# Reshaping a nanobody against UPF0102 protein C0603_09020

The target is the bacterial UPF0102 protein C0603_09020, possibly a single domain of it.

Target sequence: MSLLFGNKGEKKATDFLKKKGYKLLDKNYRCKYGEIDIIMEIGDILVFIEVKARSSEKYGLGYESVTTSKQEKLLKTAQTYMSENGERAARFDVVSIDGDKITHIENAF

Starting nanobody: DVQLVESGGGLVQAGGSLGLSCAASGTISSPFFAGWYRQAPGKQREMVATSVSSSLKAYADSAKGRFTISRDNAKNTVYLQMNSLKPEDTAVYYCNYLLDSPNAPSEDYWGQGTQVTVSS

The site centers on a target helix carrying E72, L75, K76 and Q79, flanked by a loop bearing K32 and Y33 and a hydrophobic patch around F48, A90 and F92. Numbering runs sequentially along each chain, without an antibody scheme. Every structure and effect reported here is computed rather than measured.

## Round 1: S55Y

The binder with S55Y should bind less avidly than the starting design. In CDR2, serine makes no lasting contact, whereas tyrosine reaches target M82, R88 and A89. Binder F33 and M47 also gain contacts, but binder F32 loses target Y33, K76 and Q79, which may outweigh the gains. The change is dropped.

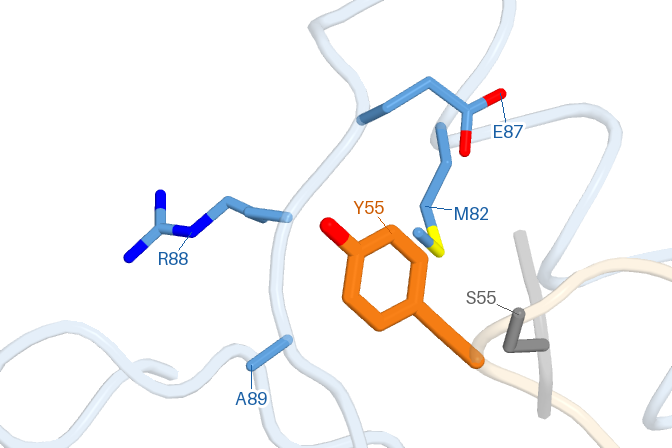
S55Y beside target M82, E87, R88 and A89, with the old side chain gray, the new one orange and target residues blue. Throughout, dashed lines are the polar contacts of just the one model drawn; only those that persist from model to model count as bonds in the text.

## Round 2: S51K

Calculations indicate that S51K favors complex formation. Both serine and lysine at this CDR2 position only graze target L75, so the contacts do not explain the gain. S51K enters the working design.

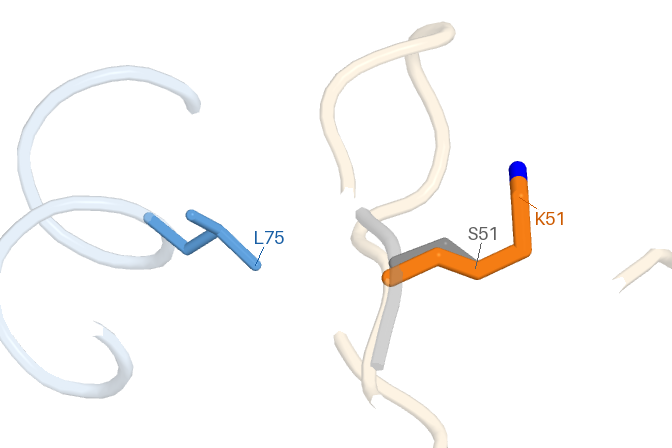
S51K with target L75.

## Round 3: D100N

One would expect the D100N variant to bind more tightly than the working design. The CDR3 aspartate forms a salt bridge with target K32 and a hydrogen bond to target Y33. Asparagine gives up both but still rests against that tyrosine, and in a shifted pose it makes backbone hydrogen bonds with target Q79 and S83 and a hydrogen bond to T80.

Binder F32 loses its contacts, while binder P31 engages target Q79, M82 and S83. A neutral amide, able to donate as well as accept hydrogen bonds, plausibly suits this polar helix face. D100N is kept.

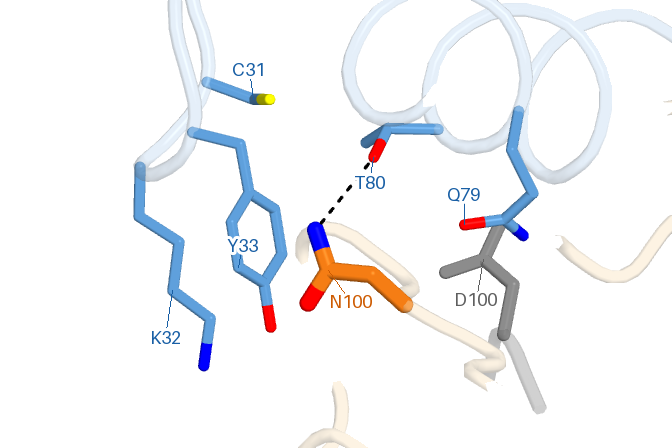
D100N with target C31, K32, Y33, Q79 and T80, the old binder overlaid on the new pose.

## Round 4: A58I

By the model's reckoning, the A58I variant is a much weaker binder. The CDR2 alanine sits against target Q71 and L75, and with isoleucine no reliable pose emerges. A branched side chain may not fit so close to the helix. Alanine stays.

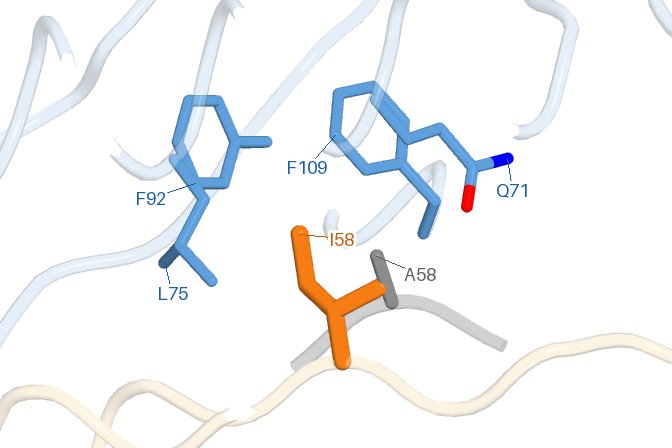
A58I with target Q71, L75, F92 and F109.

## Round 5: S30R + E107Q

With S30R + E107Q, the predicted interaction is undermined. Binder S30 in CDR1 hydrogen-bonds to target E87, which arginine merely brushes despite its opposite charge. CDR3 position 107 has no steady contact either way. The lost bond is a plausible cause, though the changes are not tested separately. Neither is kept.

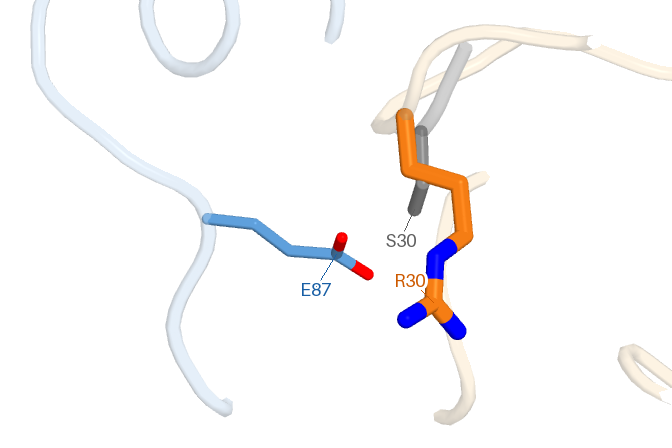
S30R with target E87.

## Round 6: K57L + N100D

The K57L + N100D variant's engagement with the target likely fades. CDR2 position 57 only skims target L75 and F109 as either residue. Aspartate at 100 trades the bonds along the helix for its earlier ones to target K32 and Y33, and binder F32 regains its contacts as P31 loses its own. This reversal of round 3 may explain the decline. Both changes are dropped.

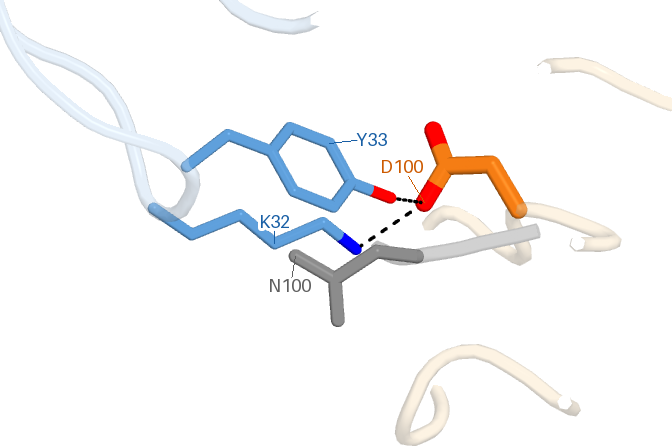
N100D with target K32 and Y33, the old binder overlaid on the new pose.

## Round 7: K51R + S55T

The binder with K51R + S55T should bind less avidly than the working design. Arginine loses lysine's faint touch on target L75, while threonine adds a hydrogen bond to the backbone of target A90. Elsewhere, binder F33 and N100 lose contacts with target Q79, and N100 also leaves target Y33. These losses may outweigh the new bond, and the pair is discarded.

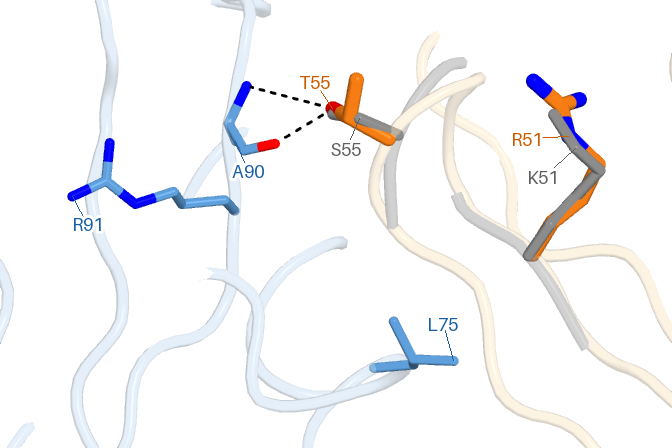
S55T and K51R with target L75, A90 and R91.

## Round 8: S53T + L98V

Calculations indicate that S53T + L98V strongly disfavors complex formation. In CDR2, threonine lies against target M82 and E87, where serine only grazes E87. In CDR3, leucine contacts target Y33 and K76, but the shorter valine loses both and just brushes Q79. Lost packing is the likelier culprit, though neither change is isolated or kept.

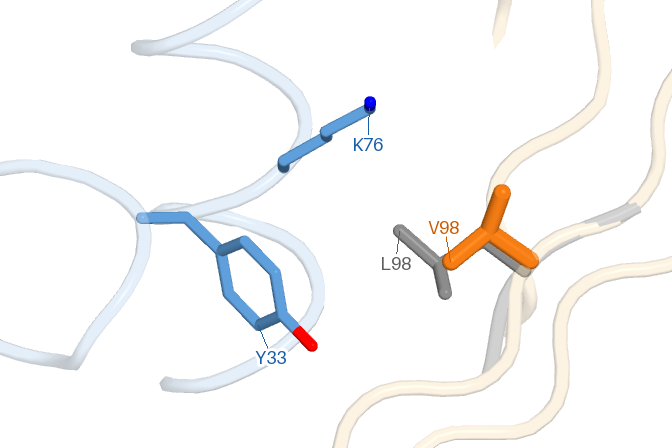
L98V with target Y33 and K76.

## Round 9: S30Y + T50W

One would expect the S30Y + T50W variant to bind far more weakly. Large rings replace the serine bonded to target E87 and a CDR2 threonine at the edge of target L75. The model finds no dependable pose, so crowding at either position is only a guess. The working design stands.

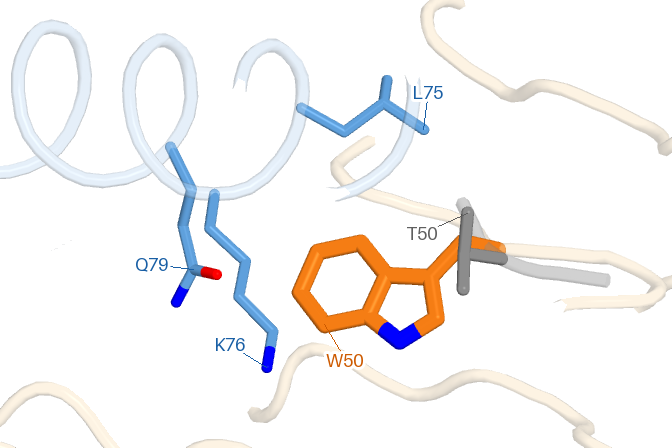
T50W with target L75, K76 and Q79.

## Round 10: L56Y

By the model's reckoning, the L56Y variant is a far weaker binder. The CDR2 leucine nestles among target F48, A90, R91 and F92, while tyrosine yields no trustworthy pose. This largely hydrophobic patch probably cannot accommodate a longer ring with a polar tip. Leucine stays.

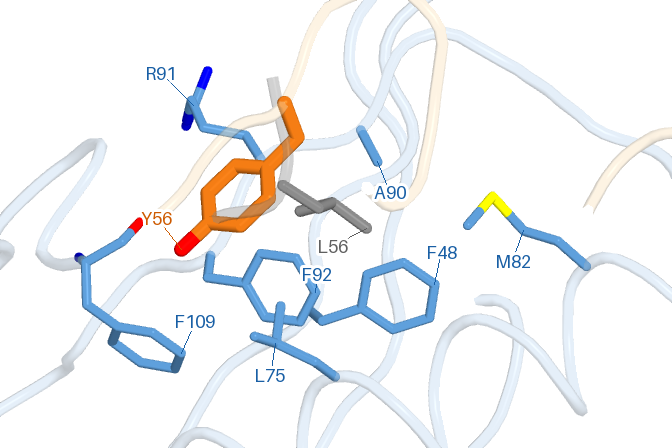
L56Y with target F48, L75, M82, A90, R91, F92 and F109.

## Round 11: N100Y

With N100Y, the predicted interaction is severely undermined. Asparagine links target Y33 with Q79, T80 and S83, whereas tyrosine leaves the pose unresolved. Its bulk may prevent the close approach those hydrogen bonds need. Asparagine is retained.

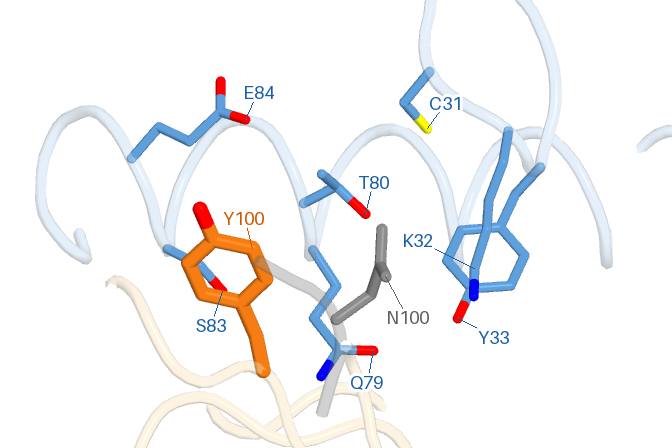
N100Y with target C31, K32, Y33, Q79, T80, S83 and E84.

## Round 12: S55Y + P102R

The S55Y + P102R variant's engagement with the target likely intensifies. Serine at 55 hardly reaches target A90, while tyrosine spreads over R88, A89 and A90. In CDR3, proline rests on target T80 and E84. Arginine instead lies against target Y29, C31 and E84, forming a salt bridge and a backbone hydrogen bond with E84.

That charge pairing is an attractive explanation, but P102R is never tried alone, and the solo test of S55Y came before the pose shifted. Both join the working design.

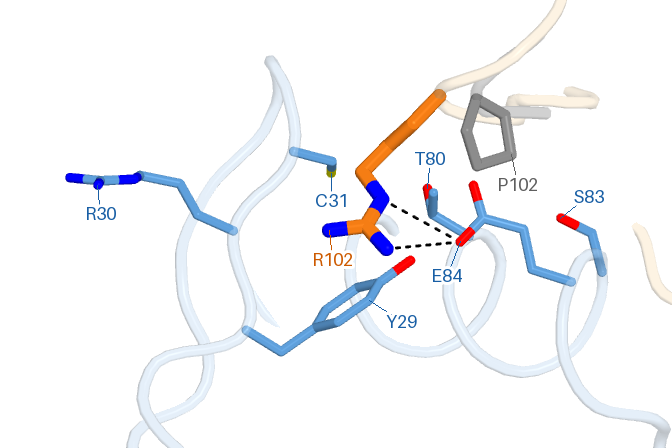
P102R with target Y29, R30, C31, T80, S83 and E84.

## Round 13: F33Y

The binder with F33Y should bind about as avidly as the working design. Either ring at this CDR1 position covers target L75, K76 and Q79, so the hydroxyl appears to add little. Binder M47 loses target T68 without evident cost. Phenylalanine stays.

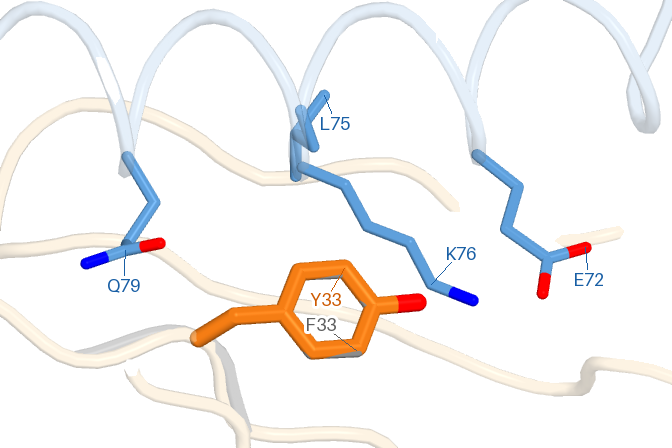
Binder F33Y with target E72, L75, K76 and Q79.

## Round 14: S101Q

Calculations indicate that S101Q is roughly neutral toward complex formation. The CDR3 serine lightly touches target T80, S83 and E84, and glutamine only the first two. The position seems peripheral, and serine remains.

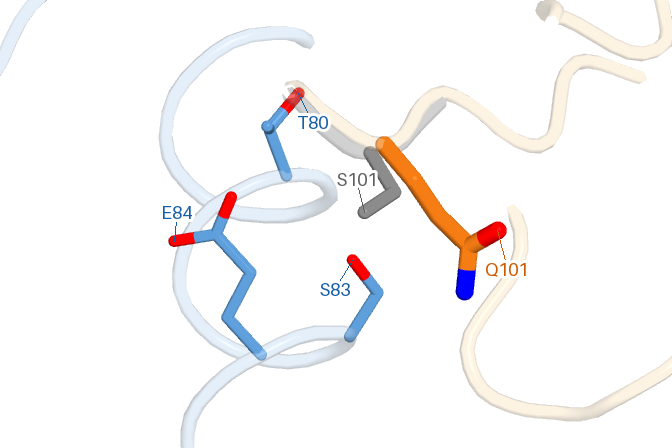
S101Q with target T80, S83 and E84.

## Round 15: A58S

One would expect the A58S variant to bind about as tightly as the working design. Serine keeps alanine's contact with target L75 and hydrogen-bonds to Q71, while binder R102 gains a bond to the backbone of target R30. Serine is apparently small enough to fit, but the extra bonds bring no clear benefit. It is not adopted.

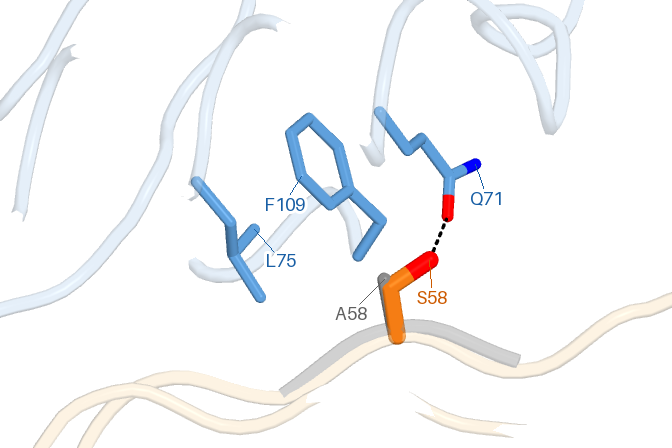
A58S with target Q71, L75 and F109.

## Round 16: A58E

By the model's reckoning, the A58E variant is a much weaker binder. Glutamate still contacts target Q71 and L75 and also reaches F109, placing a charge beside hydrophobic side chains, which is probably costly. Taken with isoleucine and serine, this suggests that position 58 needs to stay small. The change is dropped.

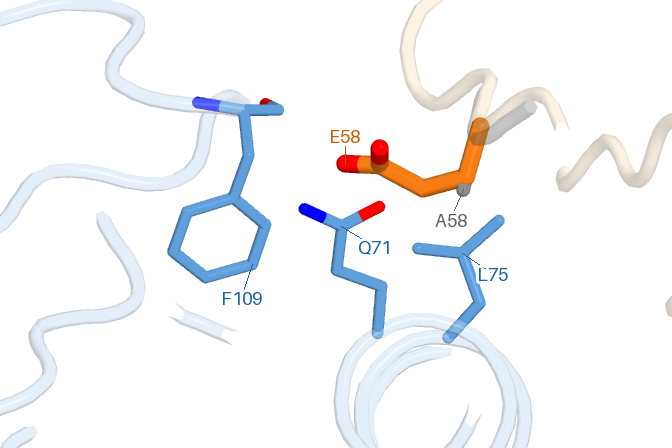
A58E with target Q71, L75 and F109.

## Round 17: N100D

With N100D alone, the predicted interaction is greatly undermined. Aspartate again bonds to target K32 and Y33 in place of Q79, T80 and S83, and the pose shifts. Binder F33, S53 and L56 gain contacts, but binder S30 loses target E87 and P31 loses Q79 and M82. The salt bridge seems a poor trade for this network, so asparagine stays.

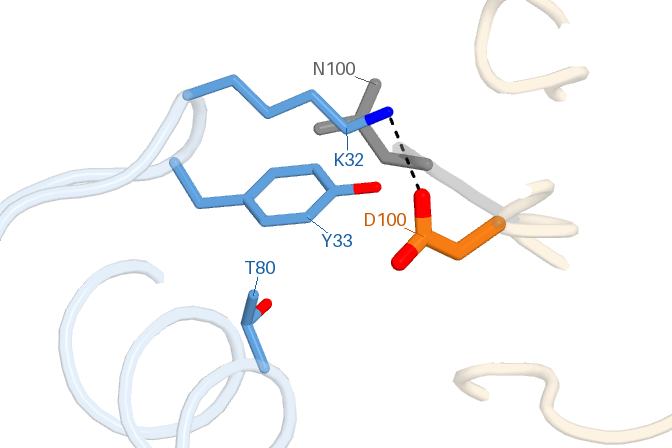
N100D with target K32, Y33 and T80, the old binder overlaid on the new pose.

## Round 18: P31I

The P31I variant's engagement with the target likely fades sharply. The CDR1 proline makes a backbone hydrogen bond with target Q79 and fits against M82, S83 and E87. Isoleucine holds none of these. The pose shifts, and binder F32 regains contacts while S30 and F33 lose some. Proline's rigidity may keep this loop in register, and it is retained.

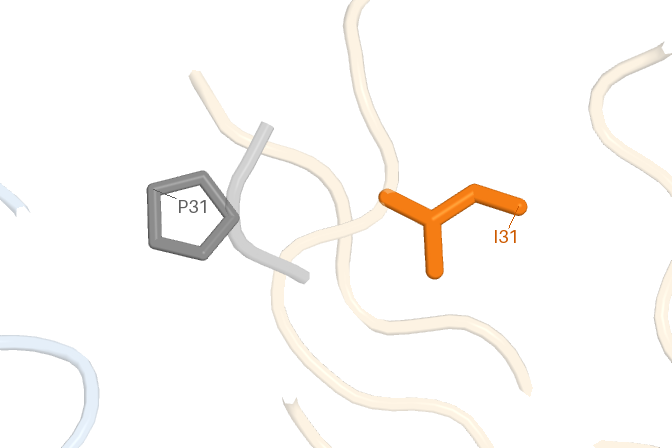
P31I, with the old binder overlaid on the new pose and no target residue close enough to draw.

## The resulting design

The best design overall carries S51K + S55Y + D100N + P102R. It is predicted to bind far better than the starting nanobody, with a confidently modelled interface.

Final sequence: DVQLVESGGGLVQAGGSLGLSCAASGTISSPFFAGWYRQAPGKQREMVATKVSSYLKAYADSAKGRFTISRDNAKNTVYLQMNSLKPEDTAVYYCNYLLNSRNAPSEDYWGQGTQVTVSS

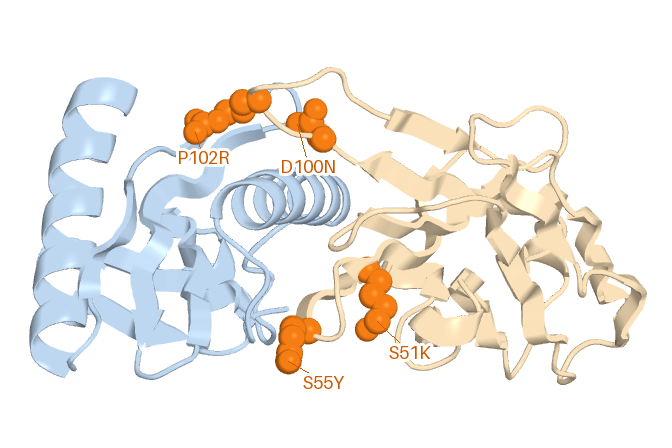
The whole final complex, with the target pale blue, the binder pale orange and side chains that differ from the start as orange spheres.

## What this target wants from a binder

Along the target helix from Q79 to S83, the predictions favor a compact, neutral amide at binder position 100 and proline at 31, with serine at 30 bonding to nearby target E87. They favor leucine at 56 for the patch around target F48 and F92, and alanine or serine at 58. Either phenylalanine or tyrosine serves at binder position 33.

Binder L98 against target Y33 and K76 looks worth preserving, and framework Y37 and M47 meet target E72, though these two are untested. Arginine at 102, facing target E84, and tyrosine at 55 are favored as a pair. Lysine at 51 is favored for reasons the contacts do not reveal.

The predictions argue against aspartate or tyrosine at 100, tyrosine at 56, larger or charged side chains at 58, and isoleucine at 31. They also suggest judging any new contact by what it displaces elsewhere in the interface.